Mutating a minibinder against a predicted phosphatase from Faecalitalea cylindroides

The target is a predicted phosphatase from Faecalitalea cylindroides, possibly a single domain of it: MKKDFCLIFDMDGTLWDATGSILNSANEVLEKEKGWKDYLDLDTLRRVMGLEIEEIANIYFPELEQEEKMDLIYKVMDNENLYLSKHGGILYPNVESTLQILSQKYDLMIVTNAQEGYTDAMYQSHGLKKYFTDELTYGETMKPKGQTFL

The starting design is a minibinder of 73 residues: SLKELIKKLIEEAKEVVENGVVLVAARQEGKTIIVQLLVATDKEEVLEFIKKNGSITKALENNPIPIDASASQ

This is the structural model for those sequences.
Amino acid sequence: MKKDFCLIFDMDGTLWDATGSILNSANEVLEKEKGWKDYLDLDTLRRVMGLEIEEIANIYFPELEQEEKMDLIYKVMDNENLYLSKHGGILYPNVESTLQILSQKYDLMIVTNAQEGYTDAMYQSHGLKKYFTDELTYGETMKPKGQTFL
Amino acid sequence: SLKELIKKLIEEAKEVVENGVVLVAARQEGKTIIVQLLVATDKEEVLEFIKKNGSITKALENNPIPIDASASQ
């Protein structure tokens, strides 16, 4: 390690509150794809924050068959990344100034169980990529149609 | 401030380790911000620890470990 310490940050609840934007993006998709108006609410969203994508799909869409619920949740997550890259969430107070100062002395990294592209959305909407040397999303990667095994 | 808290905790950690990894998570309880920190030396073990618990926040809630287990207060 070139610096003596690497600081590893959680994302949701630590750097930003994205719950309002995530809710809006999800309900946009569900209305477009299924005609379901205001299908999800903040209480449901908050219960699933931090869960893996398949668990979220099971909670959101308990009556759908497995293939259909997974196709739908991937569309939700695709729109979520796009929506957040444009609109952002709400950074907690002093987050950027803290990252700027800490990045001068330490390597900074994000680790989250969110889907691929989620950290990039925050980087783009809030201009934070320059402070981080690495990131890791442990959530399920976005899959091609039909779930190919390579 | 959060940055001053982190810097102070790292200075305390340097009394125990030369190099390391610090996990940083925060949550708001009312008007109070709770910051949780954990110091470790092996990045790969830390990443497995986070993955097993589902997130940094869940890992620290399930296994609250002070940055220094001795009298570093």

The site centres on a target strand running from F5 to F9. The binder lays its own strand alongside, with G20, V22 and V24 forming backbone hydrogen bonds. On one flank, the binder's first helix covers target F5, L7, I101 and L102. On the other, its second and third helices meet target I8, D10, M109, V111 and Y138.

All structures and outcomes here are computed, so experiments might show something different. Each design is made from the best one so far, called the template, and is compared with it.

The first design, V22->I + V24->I, ranks worse than the start. Both strand positions keep their backbone hydrogen bonds, and the larger side chains reach further, I22 to target F5 and I24 to target L7. However, binder I10 and A13 lose their packing against target F5. Extra bulk on the strand may displace the first helix, though this design cannot separate the two mutations.

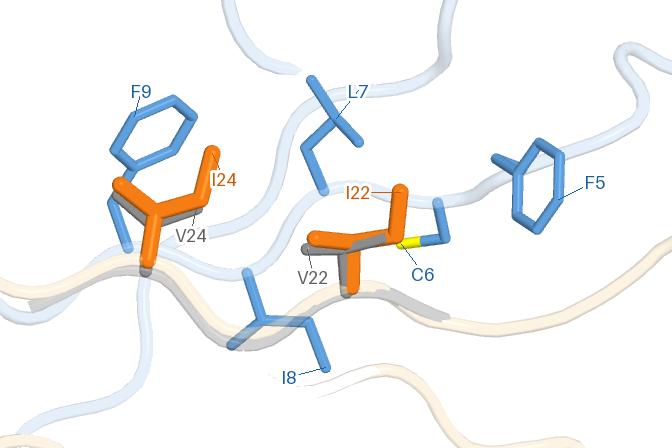
V22->I + V24->I beside target F5 to F9, with old side chains gray, new ones orange and target residues blue. Here and below, any dashes link polar atoms that lie close in one sampled model; the text goes by what most predictions agree on, which may be fewer bonds.

T57->R, in the third helix, is expected to enhance affinity. Threonine forms a hydrogen bond with target D10, whereas arginine only grazes that residue in this model. A positive charge near the aspartate is plausibly favorable, but the contacts alone do not explain the gain. This design becomes the template.

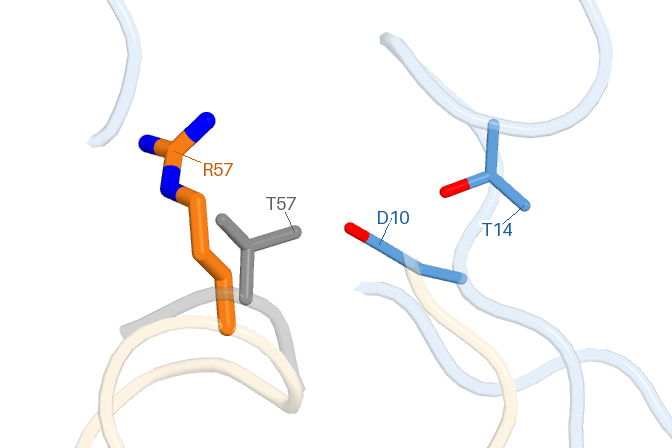
T57->R with target D10 and T14.

For V21->A + L47->M, the predicted effect is negative. Strand position 21 has only marginal contact with either side chain. In the second helix, leucine rests on target M109, while methionine reaches target V111, L136 and Y138. The backbone of binder G54 and S55 also loses its hydrogen bonds to the target, at N113 and Y138, which may outweigh the new packing. Neither mutation is kept.

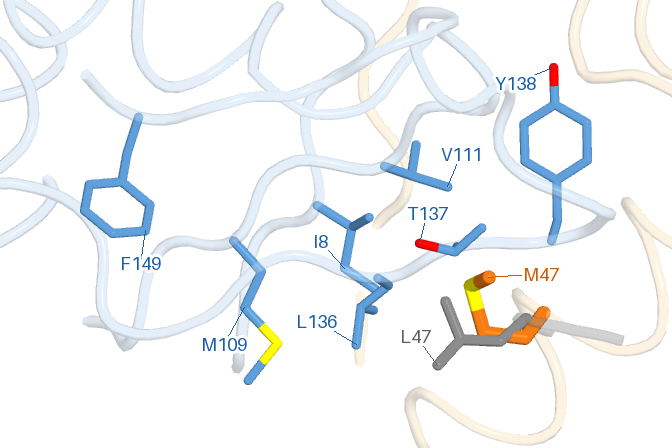
L47->M among target I8, M109, V111, L136 and Y138.

With L2->M, the binder is predicted to bind more tightly. Leucine, near the beginning of the first helix, has no lasting contact with the target, and methionine just brushes target F9 and T98. Its flexible side chain may fit the edge of this patch more easily, although so light a touch is thin evidence. M2 joins R57 in the template.

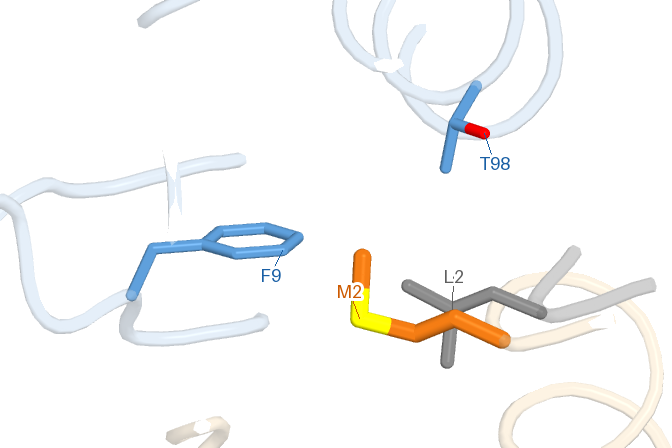
L2->M with target F9 and T98.

The design carrying K3->N + K43->M ranks far worse. Binder K3 lies across target T98, I101 and L102, and the shorter asparagine retains only I101. In the second helix, M43 packs against target I8, where lysine had only glancing contacts nearby. The binder shifts, and its L47 and I50 lose their packing with target M109 and V111. Either mutation could be responsible, and both are discarded.

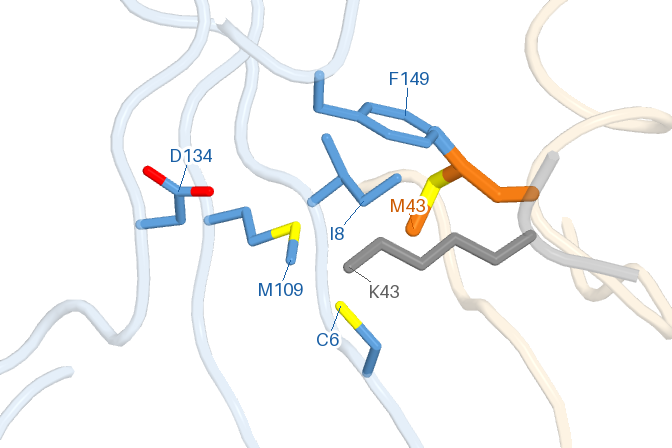
K43->M near target C6, I8, M109 and D134.

K51->F makes the modelled interaction much weaker. In the template, this lysine of the second helix lies against target Y138. With phenylalanine, the binder can no longer be placed reliably on the target, so there are no new contacts to interpret. An aromatic ring might seem a natural partner for tyrosine, but it lacks the flexibility and charge of lysine, either of which may matter here. The template keeps K51.

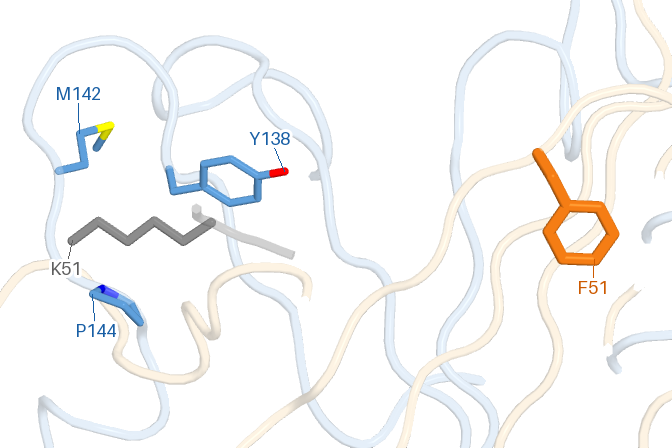
K51->F, with the variant laid onto the template's pose, near target Y138, M142 and P144.

The predicted effect of K3->L + Q28->Y is positive. Leucine preserves the packing against target T98, I101 and L102, suggesting that this patch needs a hydrocarbon chain more than a charge. Binder Q28 has no stable partner on the target, whereas tyrosine at this strand position meets target G13, T14 and Y92 and forms a hydrogen bond with the backbone of T14. The enlarged interface is a plausible cause, but neither mutation is tested alone. Both enter the template.

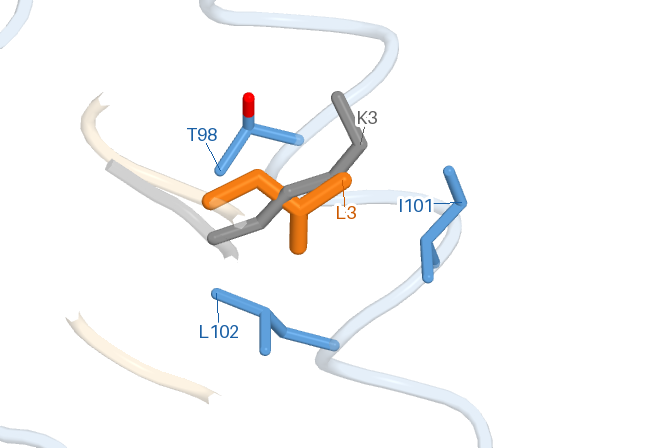
K3->L against target T98, I101 and L102.

K51->F is next made in this updated template, where it ranks far worse. The lysine's contact with target Y138 disappears, and phenylalanine finds no steady replacement. The binder changes position, separating its I50 from target V111, its Y28 from target T14 and its A13 from target F5. Losses so widely spread suggest that K51 helps to seat the whole binder, and the lysine stays.

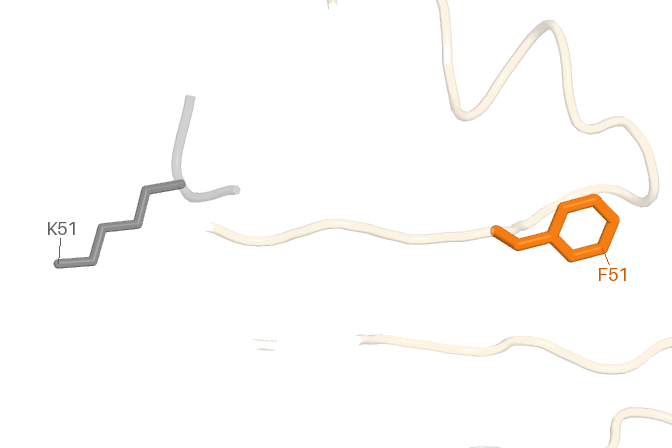
K51->F, with the old binder laid onto the new pose and no target residue close enough to draw.

I56->W is expected to reduce affinity greatly. From the third helix, isoleucine fits against target I8, F9 and D10. Tryptophan touches D10 and forms a hydrogen bond with it, but gives up the two hydrophobic partners, while binder K51 loses target Y138. The indole ring is probably too large for the space that isoleucine fills. The template is unchanged.

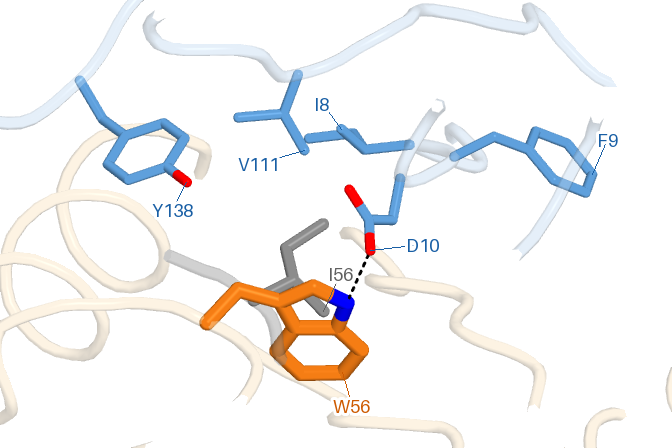
I56->W among target I8, F9, D10, V111 and Y138.

I67->L leaves the predicted affinity about the same. This position lies in a binder loop, and neither side chain makes sustained contact with the target, so the exchange has little at the interface to alter. It is not carried forward.

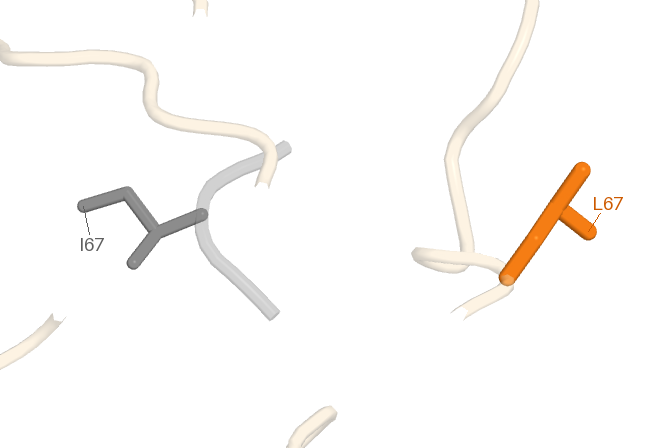
I67->L, with the old binder laid onto the new pose and no target residue within drawing range.

With V24->I + K51->F, the modelled interaction gets far weaker. In the template, V24 pairs with the target strand and touches F9, while K51 meets target Y138. The variant yields no trustworthy arrangement of the complex for comparison. Since K51->F alone is already very damaging, the result says little about I24. Both mutations are dropped.

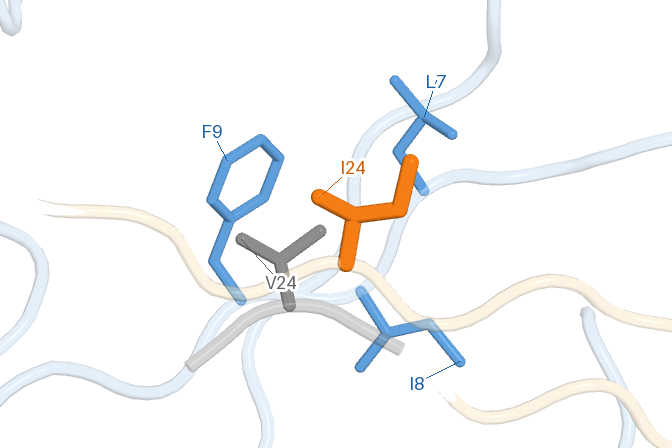
V24->I with target L7, I8 and F9.

A13->S ranks about level with the template. Serine in the first helix sits against target F5 just as alanine does, so a small side chain seems to suffice even when it carries a hydroxyl group. With no clear gain, alanine remains.

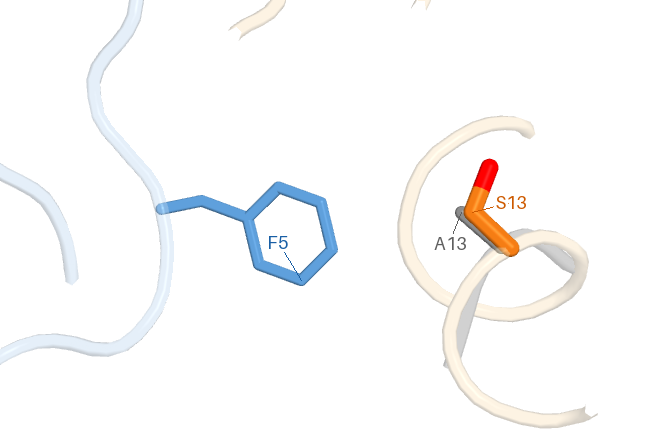
A13->S beside target F5.

For E4->D + V24->I, the predicted effect is roughly neutral. Binder position 4, in the first helix, has no steady target contact with either acid. I24 keeps the backbone pairing and the contact with target F9, and adds target L7. Isoleucine thus appears tolerated here, which hints that the first design suffers from V22->I or from enlarging both valines together. The template stays as it is.

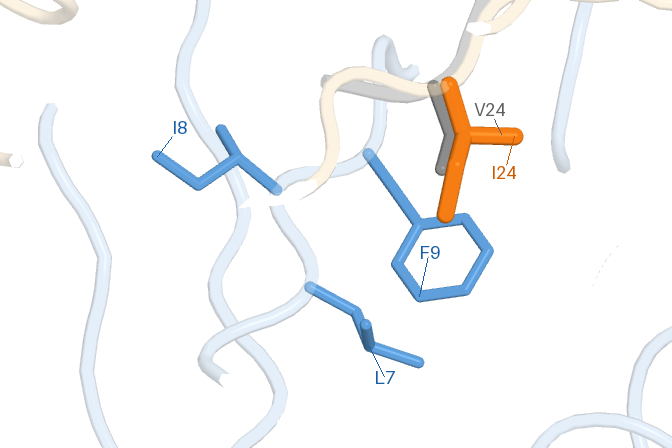
V24->I alongside target L7, I8 and F9.

L47->I is expected to change affinity very little. In this template, leucine only skims target I8, M109, V111 and L136, and isoleucine skims much the same surface. Such loose contact probably leaves room for either shape. The mutation is not adopted.

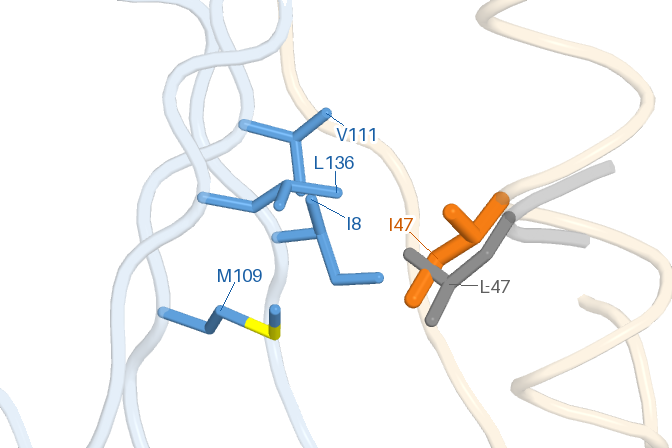
L47->I near target I8, M109, V111 and L136.

The A26->L design is predicted to bind far more weakly. Like alanine, leucine at this strand position touches target T14 and forms a hydrogen bond to it through the backbone. The losses appear two residues along, where binder Y28 gives up its packing with target G13 and T14 and its hydrogen bond. The larger side chain seems to crowd the tyrosine out, and A26 is retained.

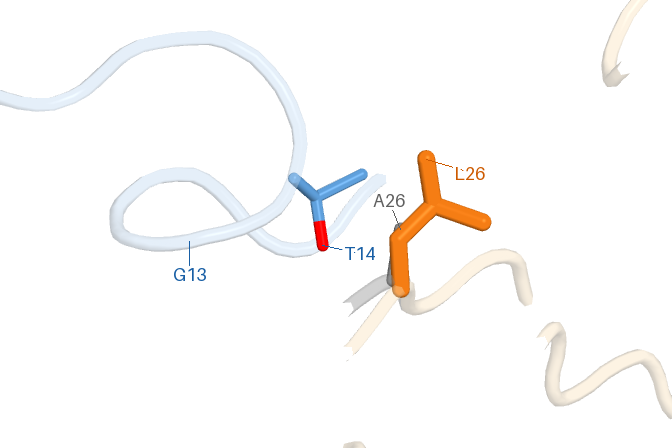
A26->L with target G13 and T14.

I6->Y ranks far worse than the template. Isoleucine in the first helix packs against target F9 and L102. Tyrosine keeps both and adds target T98, yet binder A13 loses target F5. The contacts do not fully explain so large a drop, though the ring may wedge the helix outward or bring a hydroxyl group into nonpolar surroundings. Isoleucine stays.

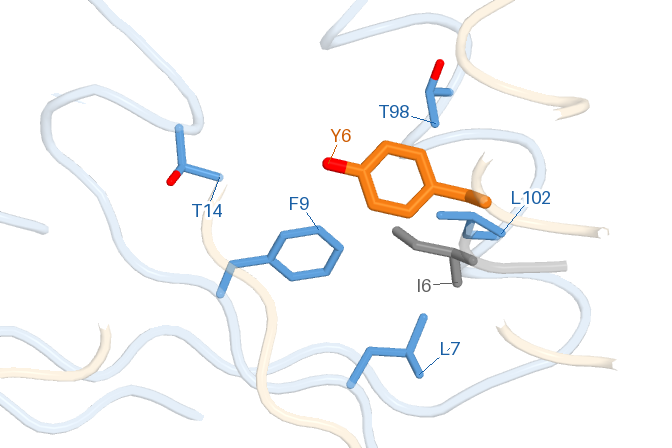
I6->Y among target L7, F9, T14, T98 and L102.

The best design overall carries L2->M + K3->L + Q28->Y + T57->R. It ranks far better than the start, and its interface is predicted with confidence. In this model, R57 forms a salt bridge with target D10 and hydrogen bonds with target T14 and the backbone of D12, supporting the idea that its charge suits the site.

The final sequence is: SMLELIKKLIEEAKEVVENGVVLVAARYEGKTIIVQLLVATDKEEVLEFIKKNGSIRKALENNPIPIDASASQ

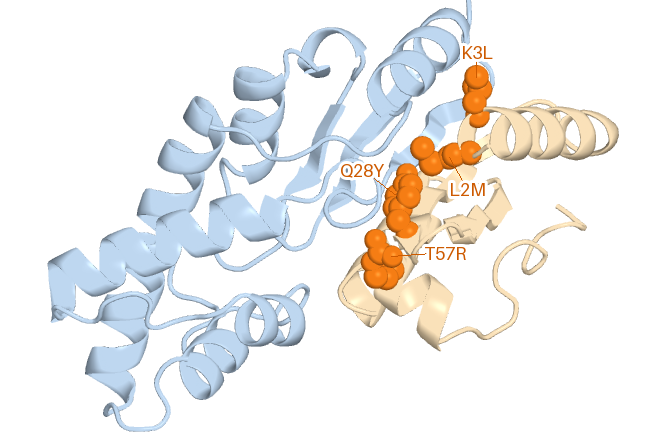
The final complex, with the target pale blue, the binder pale orange and the side chains that differ from the start as orange spheres.

Against this target, the predictions favor a binder strand that pairs with the target backbone through G20, V22 and V24, flanked by closely fitting helices. In the binder's first helix, aliphatic side chains at positions 3, 6 and 10 cover the hydrophobic surface around target F5, F9, I101 and L102. Methionine is preferred to leucine at position 2, and either alanine or serine serves at 13. Elsewhere on the binder, the favored residues are lysine at 51 against target Y138, isoleucine at 56 against target I8 and F9, and arginine at 57 near target D10. Tyrosine at 28, favored together with L3, extends the interface to target G13, T14 and Y92 and appears to need a small neighbor at 26.

The predictions argue against added bulk where the binder already fits: tyrosine at 6, leucine at 26, phenylalanine at 51, tryptophan at 56, or isoleucine at both 22 and 24. They also disfavor the pairs V21->A + L47->M and K3->N + K43->M. Several of these designs gain contacts at the mutated residue while losing others elsewhere, so each new side chain is best judged by its modelled effect on the whole interface.